Sequential Edits to a 66-Residue Minibinder for a MobA-like NTP Transferase Domain-Containing Protein

The target was a MobA-like NTP transferase domain-containing protein from Propionibacteriales, and the chain used may be one domain of it.

Target sequence: MPSAEEGHGVDGLAVIVLAGGESRRFGSDKLVAYLDTRTLLEHALDGIPADTPIAVVGPERPLSRAVTFLREDPPGGGPAAGLVAGLQWALGRHASVIATLPGDAPAGGRAALQLVRALTANPDQRSPSVDGERGVATDPEAVVAVDAEGREQVLQLALRPNVAEALIELAGPGAGHGESVRRLLHRLPRSPRQVELSADLTSDIDTTAQLRARG

Starting binder sequence: GYTVLKRYRLAPNIFVDLWRDPDSGDEYLLPYERDADDPDSPKPPLPSADAMREAVARARRLIAEQ

In silico complex, binder last:
Amino acid sequence: MPSAEEGHGVDGLAVIVLAGGESRRFGSDKLVAYLDTRTLLEHALDGIPADTPIAVVGPERPLSRAVTFLREDPPGGGPAAGLVAGLQWALGRHASVIATLPGDAPAGGRAALQLVRALTANPDQRSPSVDGERGVATDPEAVVAVDAEGREQVLQLALRPNVAEALIELAGPGAGHGESVRRLLHRLPRSPRQVELSADLTSDIDTTAQLRARG
Amino acid sequence: GYTVLKRYRLAPNIFVDLWRDPDSGDEYLLPYERDADDPDSPKPPLPSADAMREAVARARRLIAEQ
């Protein structure tokens, strides 16, 4: 059930939609195919507040809301290169929280907001930590979604800007071209905290039954 | 992969393919513009969101009439 707080934007949030690599599986561009009355990409944007800046990293596609389309240079560098390009855009906008989702996740926008809430939650809402230090400095700086089997969904992230800067630096002069997002995340000095999404926000790229229940 | 179940021709160069994802069972409608005389040409999307929505609505009406 959405609440007024869940429906409002987060100050300083920028959202990156990774949309560069789906045509092979479909023989054409799956993201502009219609599931029910809207495209798969349009479904992915649901739940993101209207005033939240969105970059779609991939080819331009018709959409019913304003977004920034951008590409890694040269195009076709893979998901890590797309992520790096999106992170550079978000840092250039002085985002204080950055969320990512794949363009083919119909619940991705709503999941992104849950990840943002997990990243920014009051420390009192977490289990005690043996880190000993209390206060904002010990808060997680990155979260990653996990599915019901515990598998990290590495394109579903919420990050603080210093993690975005670290990922860009780790990607190096190749800017992530040909790299694995999973490998980049594993090279961070602190692993992202794993967050299980609520049951009603299934990662439904792989779950038809959950998508039909919402429709 | 994906299988085109049916192709609807809405105008000389405007088509809608009905696709089925074999993994999820989902069915998708993909509008595109293509030279009718070159069936091997690419399938770019129509030039606007309104055109895409109109094409899908027309294809759904044809499906419902069958």

All structures and outcomes described here were computed; none was measured in an assay.

The first candidate combined Tyr2Phe, Ala49Tyr and Arg60Leu in the binder, and it was predicted to bind more weakly than the parent, here the starting design. Tyr2, in a loop, had lain against target Phe26 and hydrogen-bonded to Lys30. Ala49 and Arg60, both in helix 1, had touched Pro62 and hydrogen-bonded to the backbone of Asp36. The model could not place the edited binder confidently. Loss of the polar groups at 2 and 60 may have contributed, but the edits were not separated.

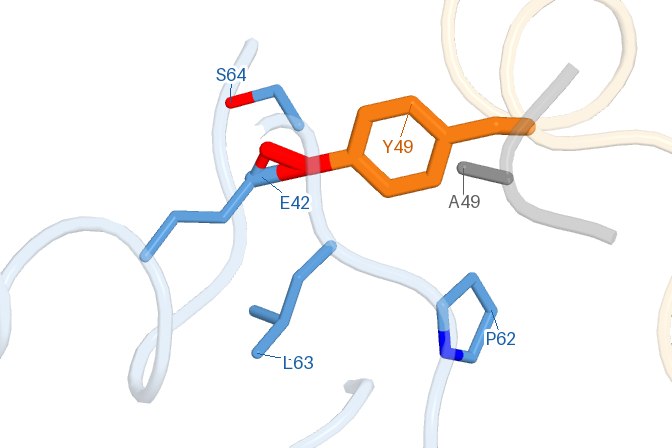
Close-up of Ala49Tyr, old side chain gray and new one orange, with target Glu42, Pro62, Leu63 and Ser64 in blue. Dashes in these pictures mark polar contacts in a single prediction; only those that persist from model to model count as bonds in the text.

The next candidate carried Tyr2Trp and Pro31Val. It underperformed the same parent in silico by a wide margin. Pro31, in strand 3, had rested on target Tyr34, while Tyr2 had made its contacts with Phe26 and Lys30. Neither new side chain had a reliable predicted position. Trp2 remained aromatic but was bulkier, so a poorer fit is one possible reason.

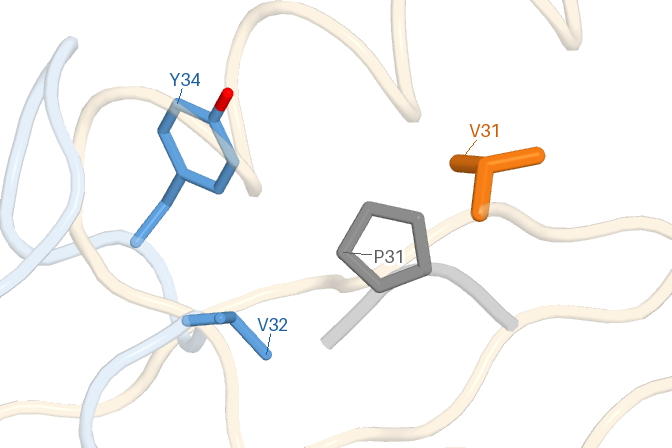
Close-up of Pro31Val laid onto the earlier design's pose, with target Val32 and Tyr34.

Pro31Glu, Pro45Val and Ala49Val were then tried together, and predicted affinity was much lower than the parent's. In that parent, Pro31 met target Tyr34, loop residue Pro45 met Val32, and Ala49 met Pro62. No trustworthy arrangement of the edited interface emerged. The charge of Glu31 probably suited the aromatic face of Tyr34 poorly, though the two valines may also have mattered.

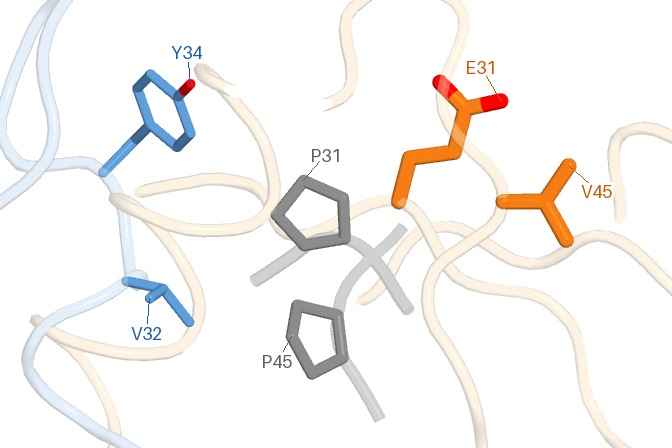
Close-up of Pro31Glu and Pro45Val laid onto the earlier design's pose, with target Val32 and Tyr34.

Another candidate joined Tyr28Leu, Pro45Tyr and Val56Asp; this set was predicted to impair binding. Tyr28, in strand 3, had packed against target Ala33 and Leu35, Pro45 against Val32, and helix residue Val56 against Tyr34. The edited complex was not confidently resolved. Asp56 would have replaced a nonpolar contact with a charge, a plausible but unisolated cost.

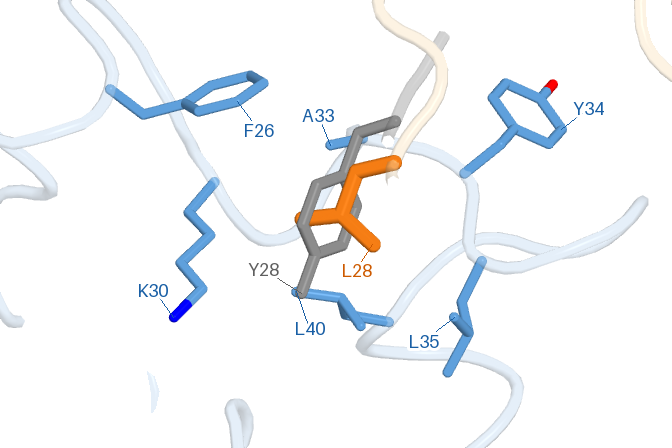
Close-up of Tyr28Leu, with target Phe26, Lys30, Ala33, Tyr34, Leu35 and Leu40.

Tyr2Phe, Tyr28Met and Ala49Tyr formed the following candidate, which outperformed the parent in silico. Phe2 had no lasting target contact, but Met28 reached Ala33, Tyr34, Leu35 and Leu40. Tyr49 hydrogen-bonded to Glu42 and also touched Pro62, Leu63 and Ser64, where Ala49 had met only Pro62. The larger side chain at 49 may have helped, although the three edits arrived together. All three were carried forward into a new parent.

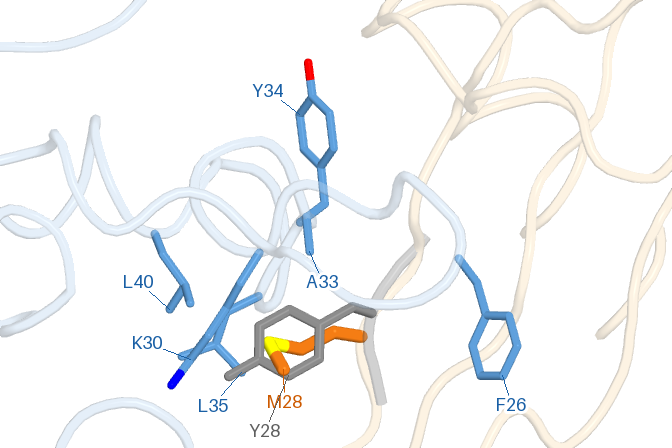
Close-up of Tyr28Met, with target Phe26, Lys30, Ala33, Tyr34, Leu35 and Leu40.

Glu27Asp, Leu30Val and Arg60Asp were made on this parent, and the result was expected to hurt binding severely. Glu27, in strand 3, had made only light contact with target Tyr34 and Leu35. Leu30, in the same strand, had covered Ser28, Val32 and Ala33, and Arg60 had hydrogen-bonded to the backbone of Asp36. The new contacts could not be assigned with confidence. Asp60 would have put a second negative charge near Asp36, which probably did not help.

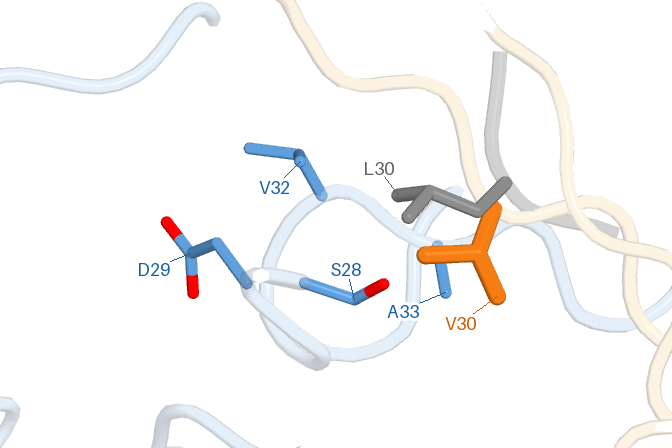
Close-up of Leu30Val, with target Ser28, Asp29, Val32 and Ala33.

The next candidate had a single edit, Pro44Asp, in a loop of the binder. It was predicted to bind more tightly than the parent, and Asp44 was kept. Pro44 had made no steady contact, and Asp44 only grazed target Phe26. The binder, however, settled into a shifted pose: Leu30 gained Phe26 and Gly27, and Pro45 exchanged Pro62 for Phe26. Met52 lost Val32, and Lys43 lost a backbone-backbone hydrogen bond with Gly27. The gain belonged to this edit, but the contacts of Asp44 itself do not explain it.

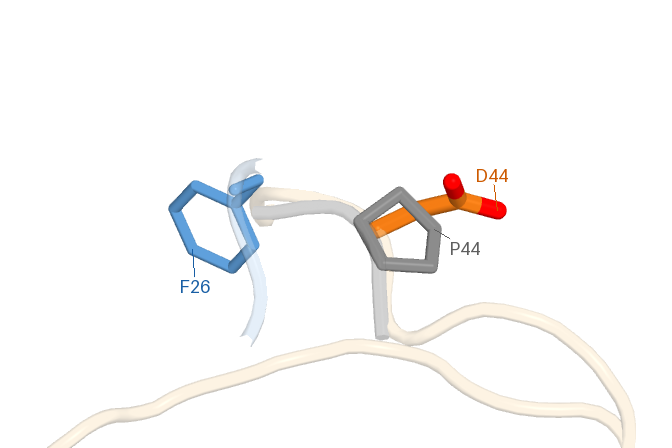
Close-up of Pro44Asp, the old binder laid onto the new pose, with target Phe26.

Met52Trp and Arg53Lys, neighbors in helix 1, were paired next, and the pair underperformed the parent by a large margin in silico. Met52 had lain against target Phe26 and Tyr34; Trp52 kept Tyr34 but took Val32 in place of Phe26. Lys53 touched Tyr34 less than Arg53 had, and Lys43 lost its contact with Gly27. The bulk of Trp52 may have disturbed the fit.

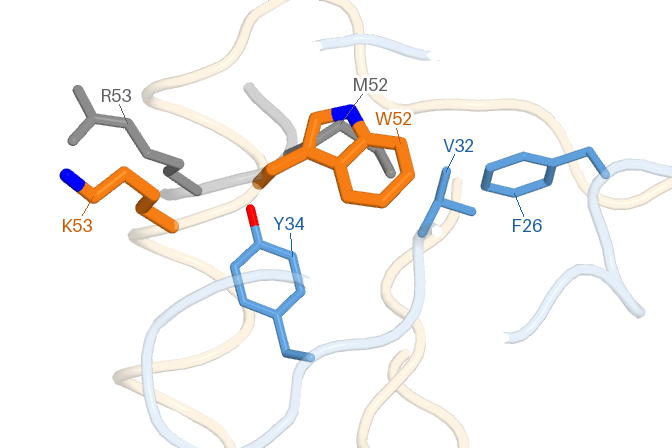
Close-up of Met52Trp and Arg53Lys, with target Phe26, Val32 and Tyr34.

Trp19Met, in strand 2, and Lys43Ile, in a loop, made up another candidate. Predicted affinity was lower than the parent's. Trp19 had covered target Ser28, Lys30 and Ala33, whereas Met19 kept only a light touch on Ala33. Ile43 retained Gly27 and added Phe26. The loss of a broad aromatic surface at 19 probably outweighed that small gain.

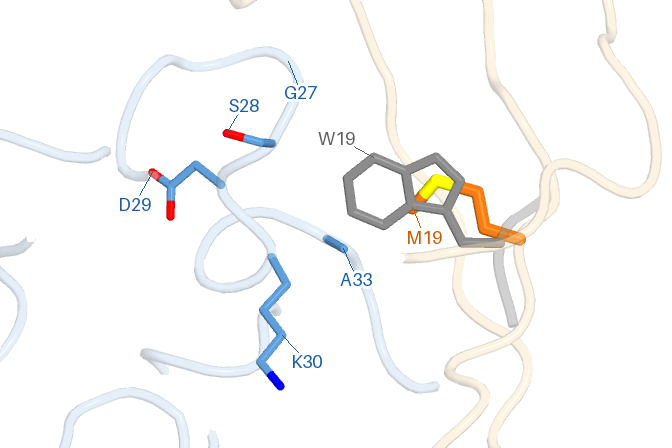
Close-up of Trp19Met, with target Gly27, Ser28, Asp29, Lys30 and Ala33.

Phe2His and Met28Glu were tested together, and the candidate was predicted to bind far more weakly. By this stage Phe2 lay against target Lys30, and Met28 against Ala33, Tyr34, Leu35 and Leu40. The model gave no dependable placement for either replacement. A charged Glu28 was likely a poor match for those mostly nonpolar neighbors.

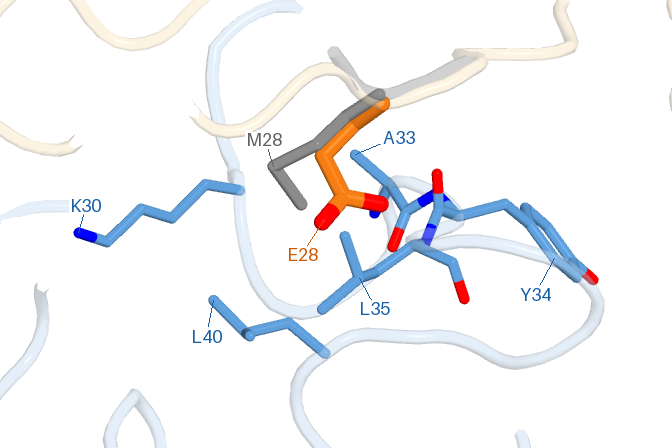
Close-up of Met28Glu laid onto the earlier design's pose, with target Lys30, Ala33, Tyr34, Leu35 and Leu40.

Asp26Arg, in strand 3, was combined with Pro47Gly, in a loop, and the pair was predicted to improve binding over the parent. Asp26 had touched only target Leu35; Arg26 touched both Leu35 and Pro106. Position 47 had no steady contact before or after. Arg60 now formed a salt bridge with Asp36 in place of its hydrogen bond to that residue's backbone. The longer reach of Arg26 may account for part of the gain. Arg26 and Gly47 both entered the parent.

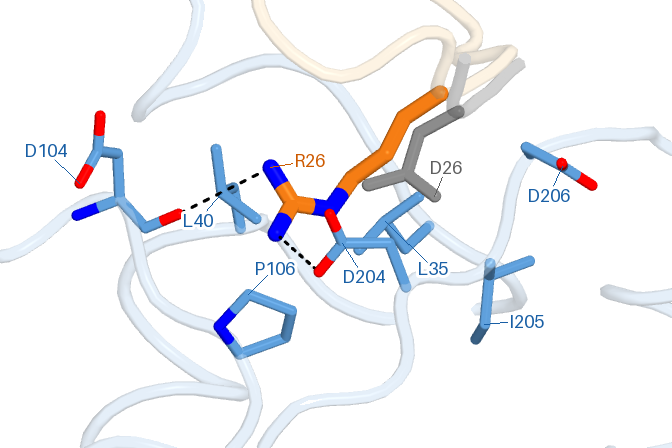
Close-up of Asp26Arg, the old binder laid onto the new pose, with target Leu35, Leu40, Asp104, Pro106, Asp204, Ile205 and Asp206.

Glu27Arg, Leu30Met and Asp44Ile came next, and this candidate was predicted to bind about as well as the parent, which was retained. Glu27 had packed on target Thr207 and hydrogen-bonded to Thr208; Arg27 only brushed Tyr34, Leu35 and Gly215. Met30 kept Phe26, Val32 and Ala33 but not Gly27, and Ile44 touched Phe26 as lightly as Asp44 had. Tyr32 gained contact with Phe26, so small gains and losses may have balanced.

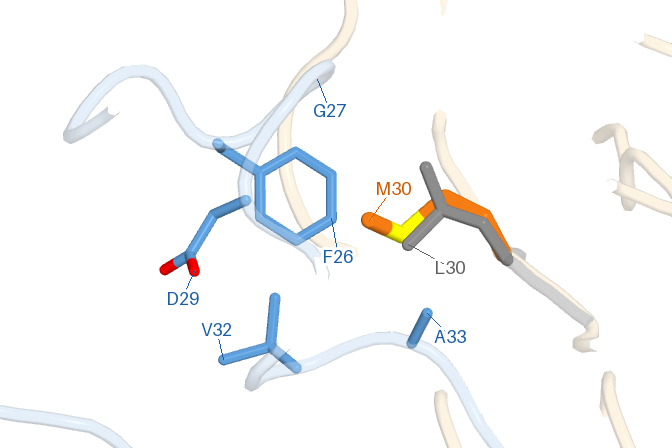
Close-up of Leu30Met, with target Phe26, Gly27, Asp29, Val32 and Ala33.

The candidate with Leu29Ile, Tyr32Trp and Tyr49Arg was expected to bind less well than the parent. Ile29, in strand 3, preserved the backbone-backbone hydrogen bond with target Tyr34, while Trp32 lost a faint touch on Phe26. Arg49 formed a salt bridge with Glu42 but gave up Pro62. The pose moved, bringing new contacts for Phe2, Met52 and Arg53. It also cost Trp19 its contact with Ala33, Asp21 its salt bridge with Lys30, and Arg26 its contact with Pro106. Those losses may have outweighed the new charge pairing.

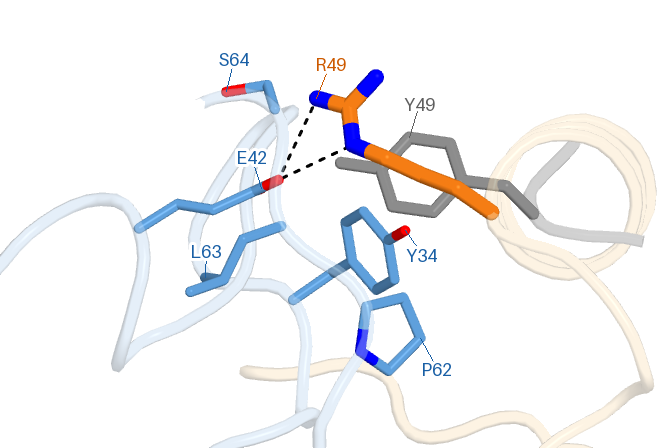
Close-up of Tyr49Arg, with target Tyr34, Glu42, Pro62, Leu63 and Ser64.

Val16Ala and Trp19Phe, both in strand 2, were joined with Arg60Leu in helix 1. Predicted affinity was higher than the parent's, and all three edits were adopted. Position 16 had no steady target contact in either version. Phe19 kept Ala33 but lost Lys30, which Asp21 now packed against. Leu60 gave up Arg60's salt bridge with Asp36 and contact with Thr37, and met Leu211 instead. That nonpolar pairing may have helped, but the edits were not tested apart.

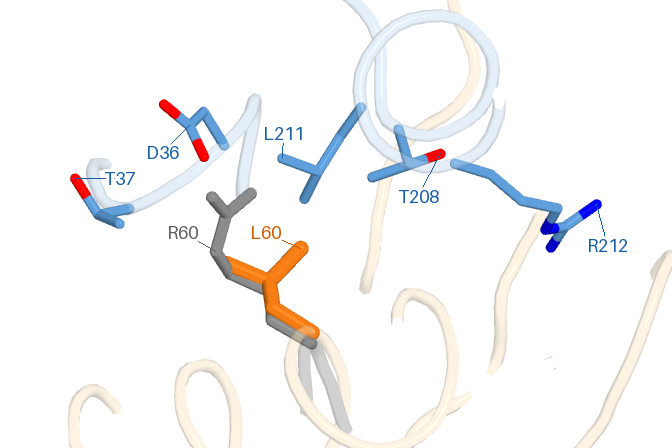
Close-up of Arg60Leu, with target Asp36, Thr37, Thr208, Leu211 and Arg212.

Met52Ala was tried alone, and its predicted binding was essentially level with the parent's, so Met52 stayed. Ala52 kept target Tyr34 but lost Phe26, and Lys43 lost Gly27. Elsewhere Phe2 gained Gly27, Glu27 gained Leu211, and Arg26 formed a salt bridge with Asp206. These additions may have offset the smaller side chain.

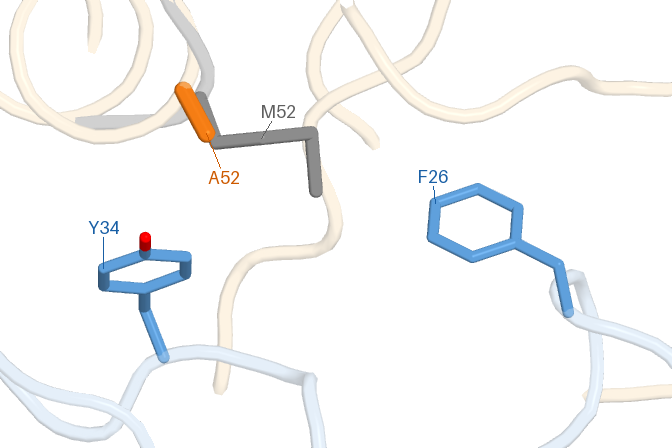
Close-up of Met52Ala, with target Phe26 and Tyr34.

Met28Phe, Asp44Ala and Val56Pro were combined in another candidate, which was predicted to impair binding greatly. Met28 had packed on target Ala33, Tyr34 and Leu40, Asp44 had grazed Phe26, and Val56 had met Tyr34. The edited interface could not be modelled with confidence. Proline is generally unfavorable within a helix, so Pro56 is a likely contributor, though not a proven one.

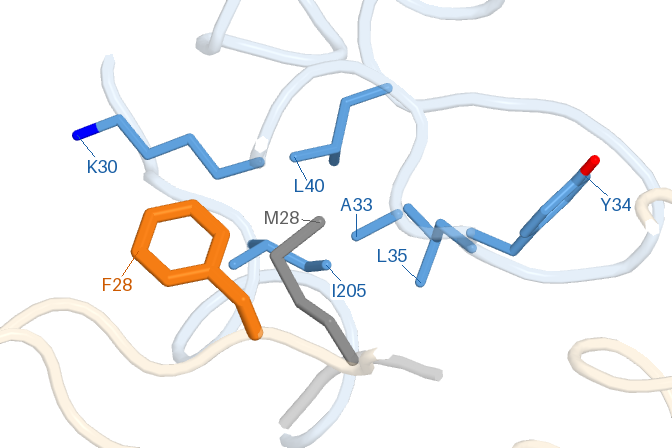
Close-up of Met28Phe, with target Lys30, Ala33, Tyr34, Leu35, Leu40 and Ile205.

Asp21Tyr, Arg26Trp and Leu29Asn followed as one set, and the candidate fell far below the parent in predicted affinity. Asp21 had formed a salt bridge with target Lys30, Arg26 had covered Leu35 and Pro106, and Leu29 had hydrogen-bonded through its backbone to that of Tyr34. None of the three replacements had a credible modelled position. Uncharged Tyr21 could not have preserved the salt bridge, which may explain part of the loss.

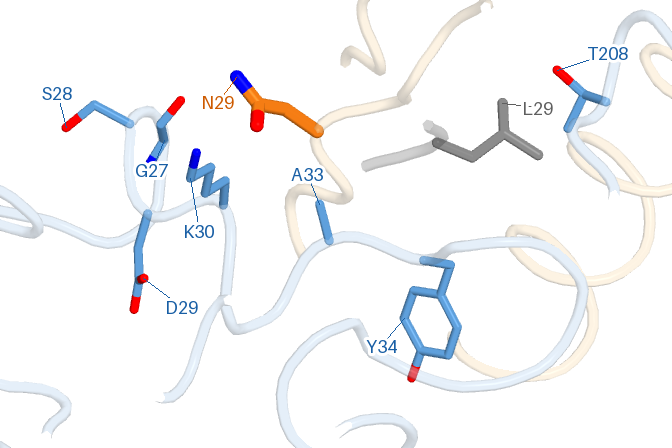
Close-up of Leu29Asn laid onto the earlier design's pose, with target Gly27, Ser28, Asp29, Lys30, Ala33, Tyr34 and Thr208.

Arg26Asp, Met28Leu and Asp44Gly were also made together, and they were predicted to weaken binding substantially. The parent's Arg26 had rested on target Leu35 and Pro106, Met28 on Ala33, Tyr34 and Leu40, and Asp44 lightly on Phe26. The edited complex again lacked a reliable pose. Asp26 was shorter and reversed the charge of Arg26, a plausible source of harm, but the edits were not separated.

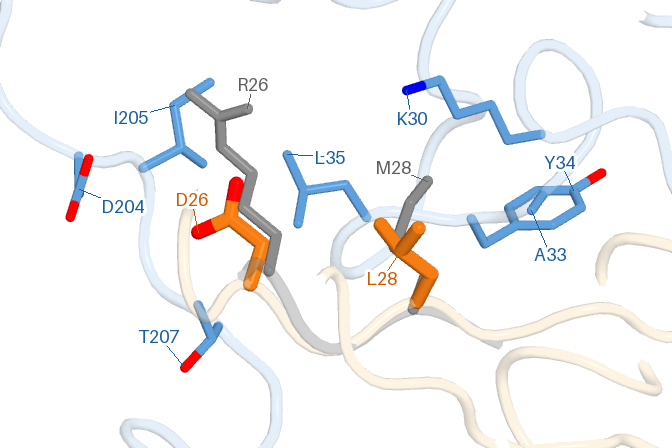
Close-up of Met28Leu and Arg26Asp laid onto the earlier design's pose, with target Lys30, Ala33, Tyr34, Leu35, Asp204, Ile205 and Thr207.

The best design overall was therefore the parent that had gained Ala16, Phe19 and Leu60, together with the earlier Phe2, Arg26, Met28, Asp44, Gly47 and Tyr49. It was predicted to bind far more tightly than the starting design.

Final binder sequence: GFTVLKRYRLAPNIFADLFRDPDSGREMLLPYERDADDPDSPKDPLGSYDAMREAVARALRLIAEQ

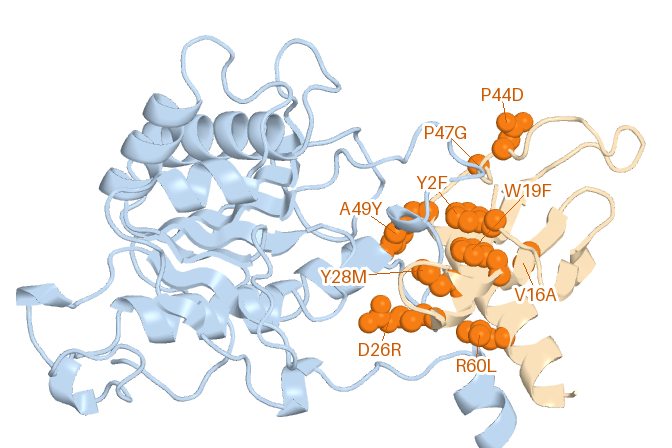
The whole final complex, target pale blue and binder pale orange, with side chains that differ from the start as orange spheres.

Taken together, the predictions favored a binder whose strand 3 covers the target from Phe26 to Leu40. Nonpolar side chains suited positions 28 and 30: Met28 was in the best design, sets with Leu, Glu or Phe there fared worse, and Met30 was tolerated where a set with Val30 was not. Pro31 was best left against Tyr34. At 26, a long, positively charged Arg was favored over Asp, and a set with Trp failed. Asp21 was worth keeping opposite Lys30.

On helix 1, the predictions favored Tyr49, which can both pack and hydrogen-bond near Glu42, and a nonpolar Val56 facing Tyr34. Position 52 accepted Ala but not, in its one pairing, Trp. Leu60 appeared in both a weaker and a stronger set, so its value seemed to depend on context. Phe2 had a similarly mixed history, and Phe19 was supported only as part of a set. Asp44 had the clearest individual support, although its contacts do not show why. The main things to avoid were charges placed against the nonpolar surface, proline within the helix, and added bulk at 52; most of these cautions rest on combined edits and remain tentative.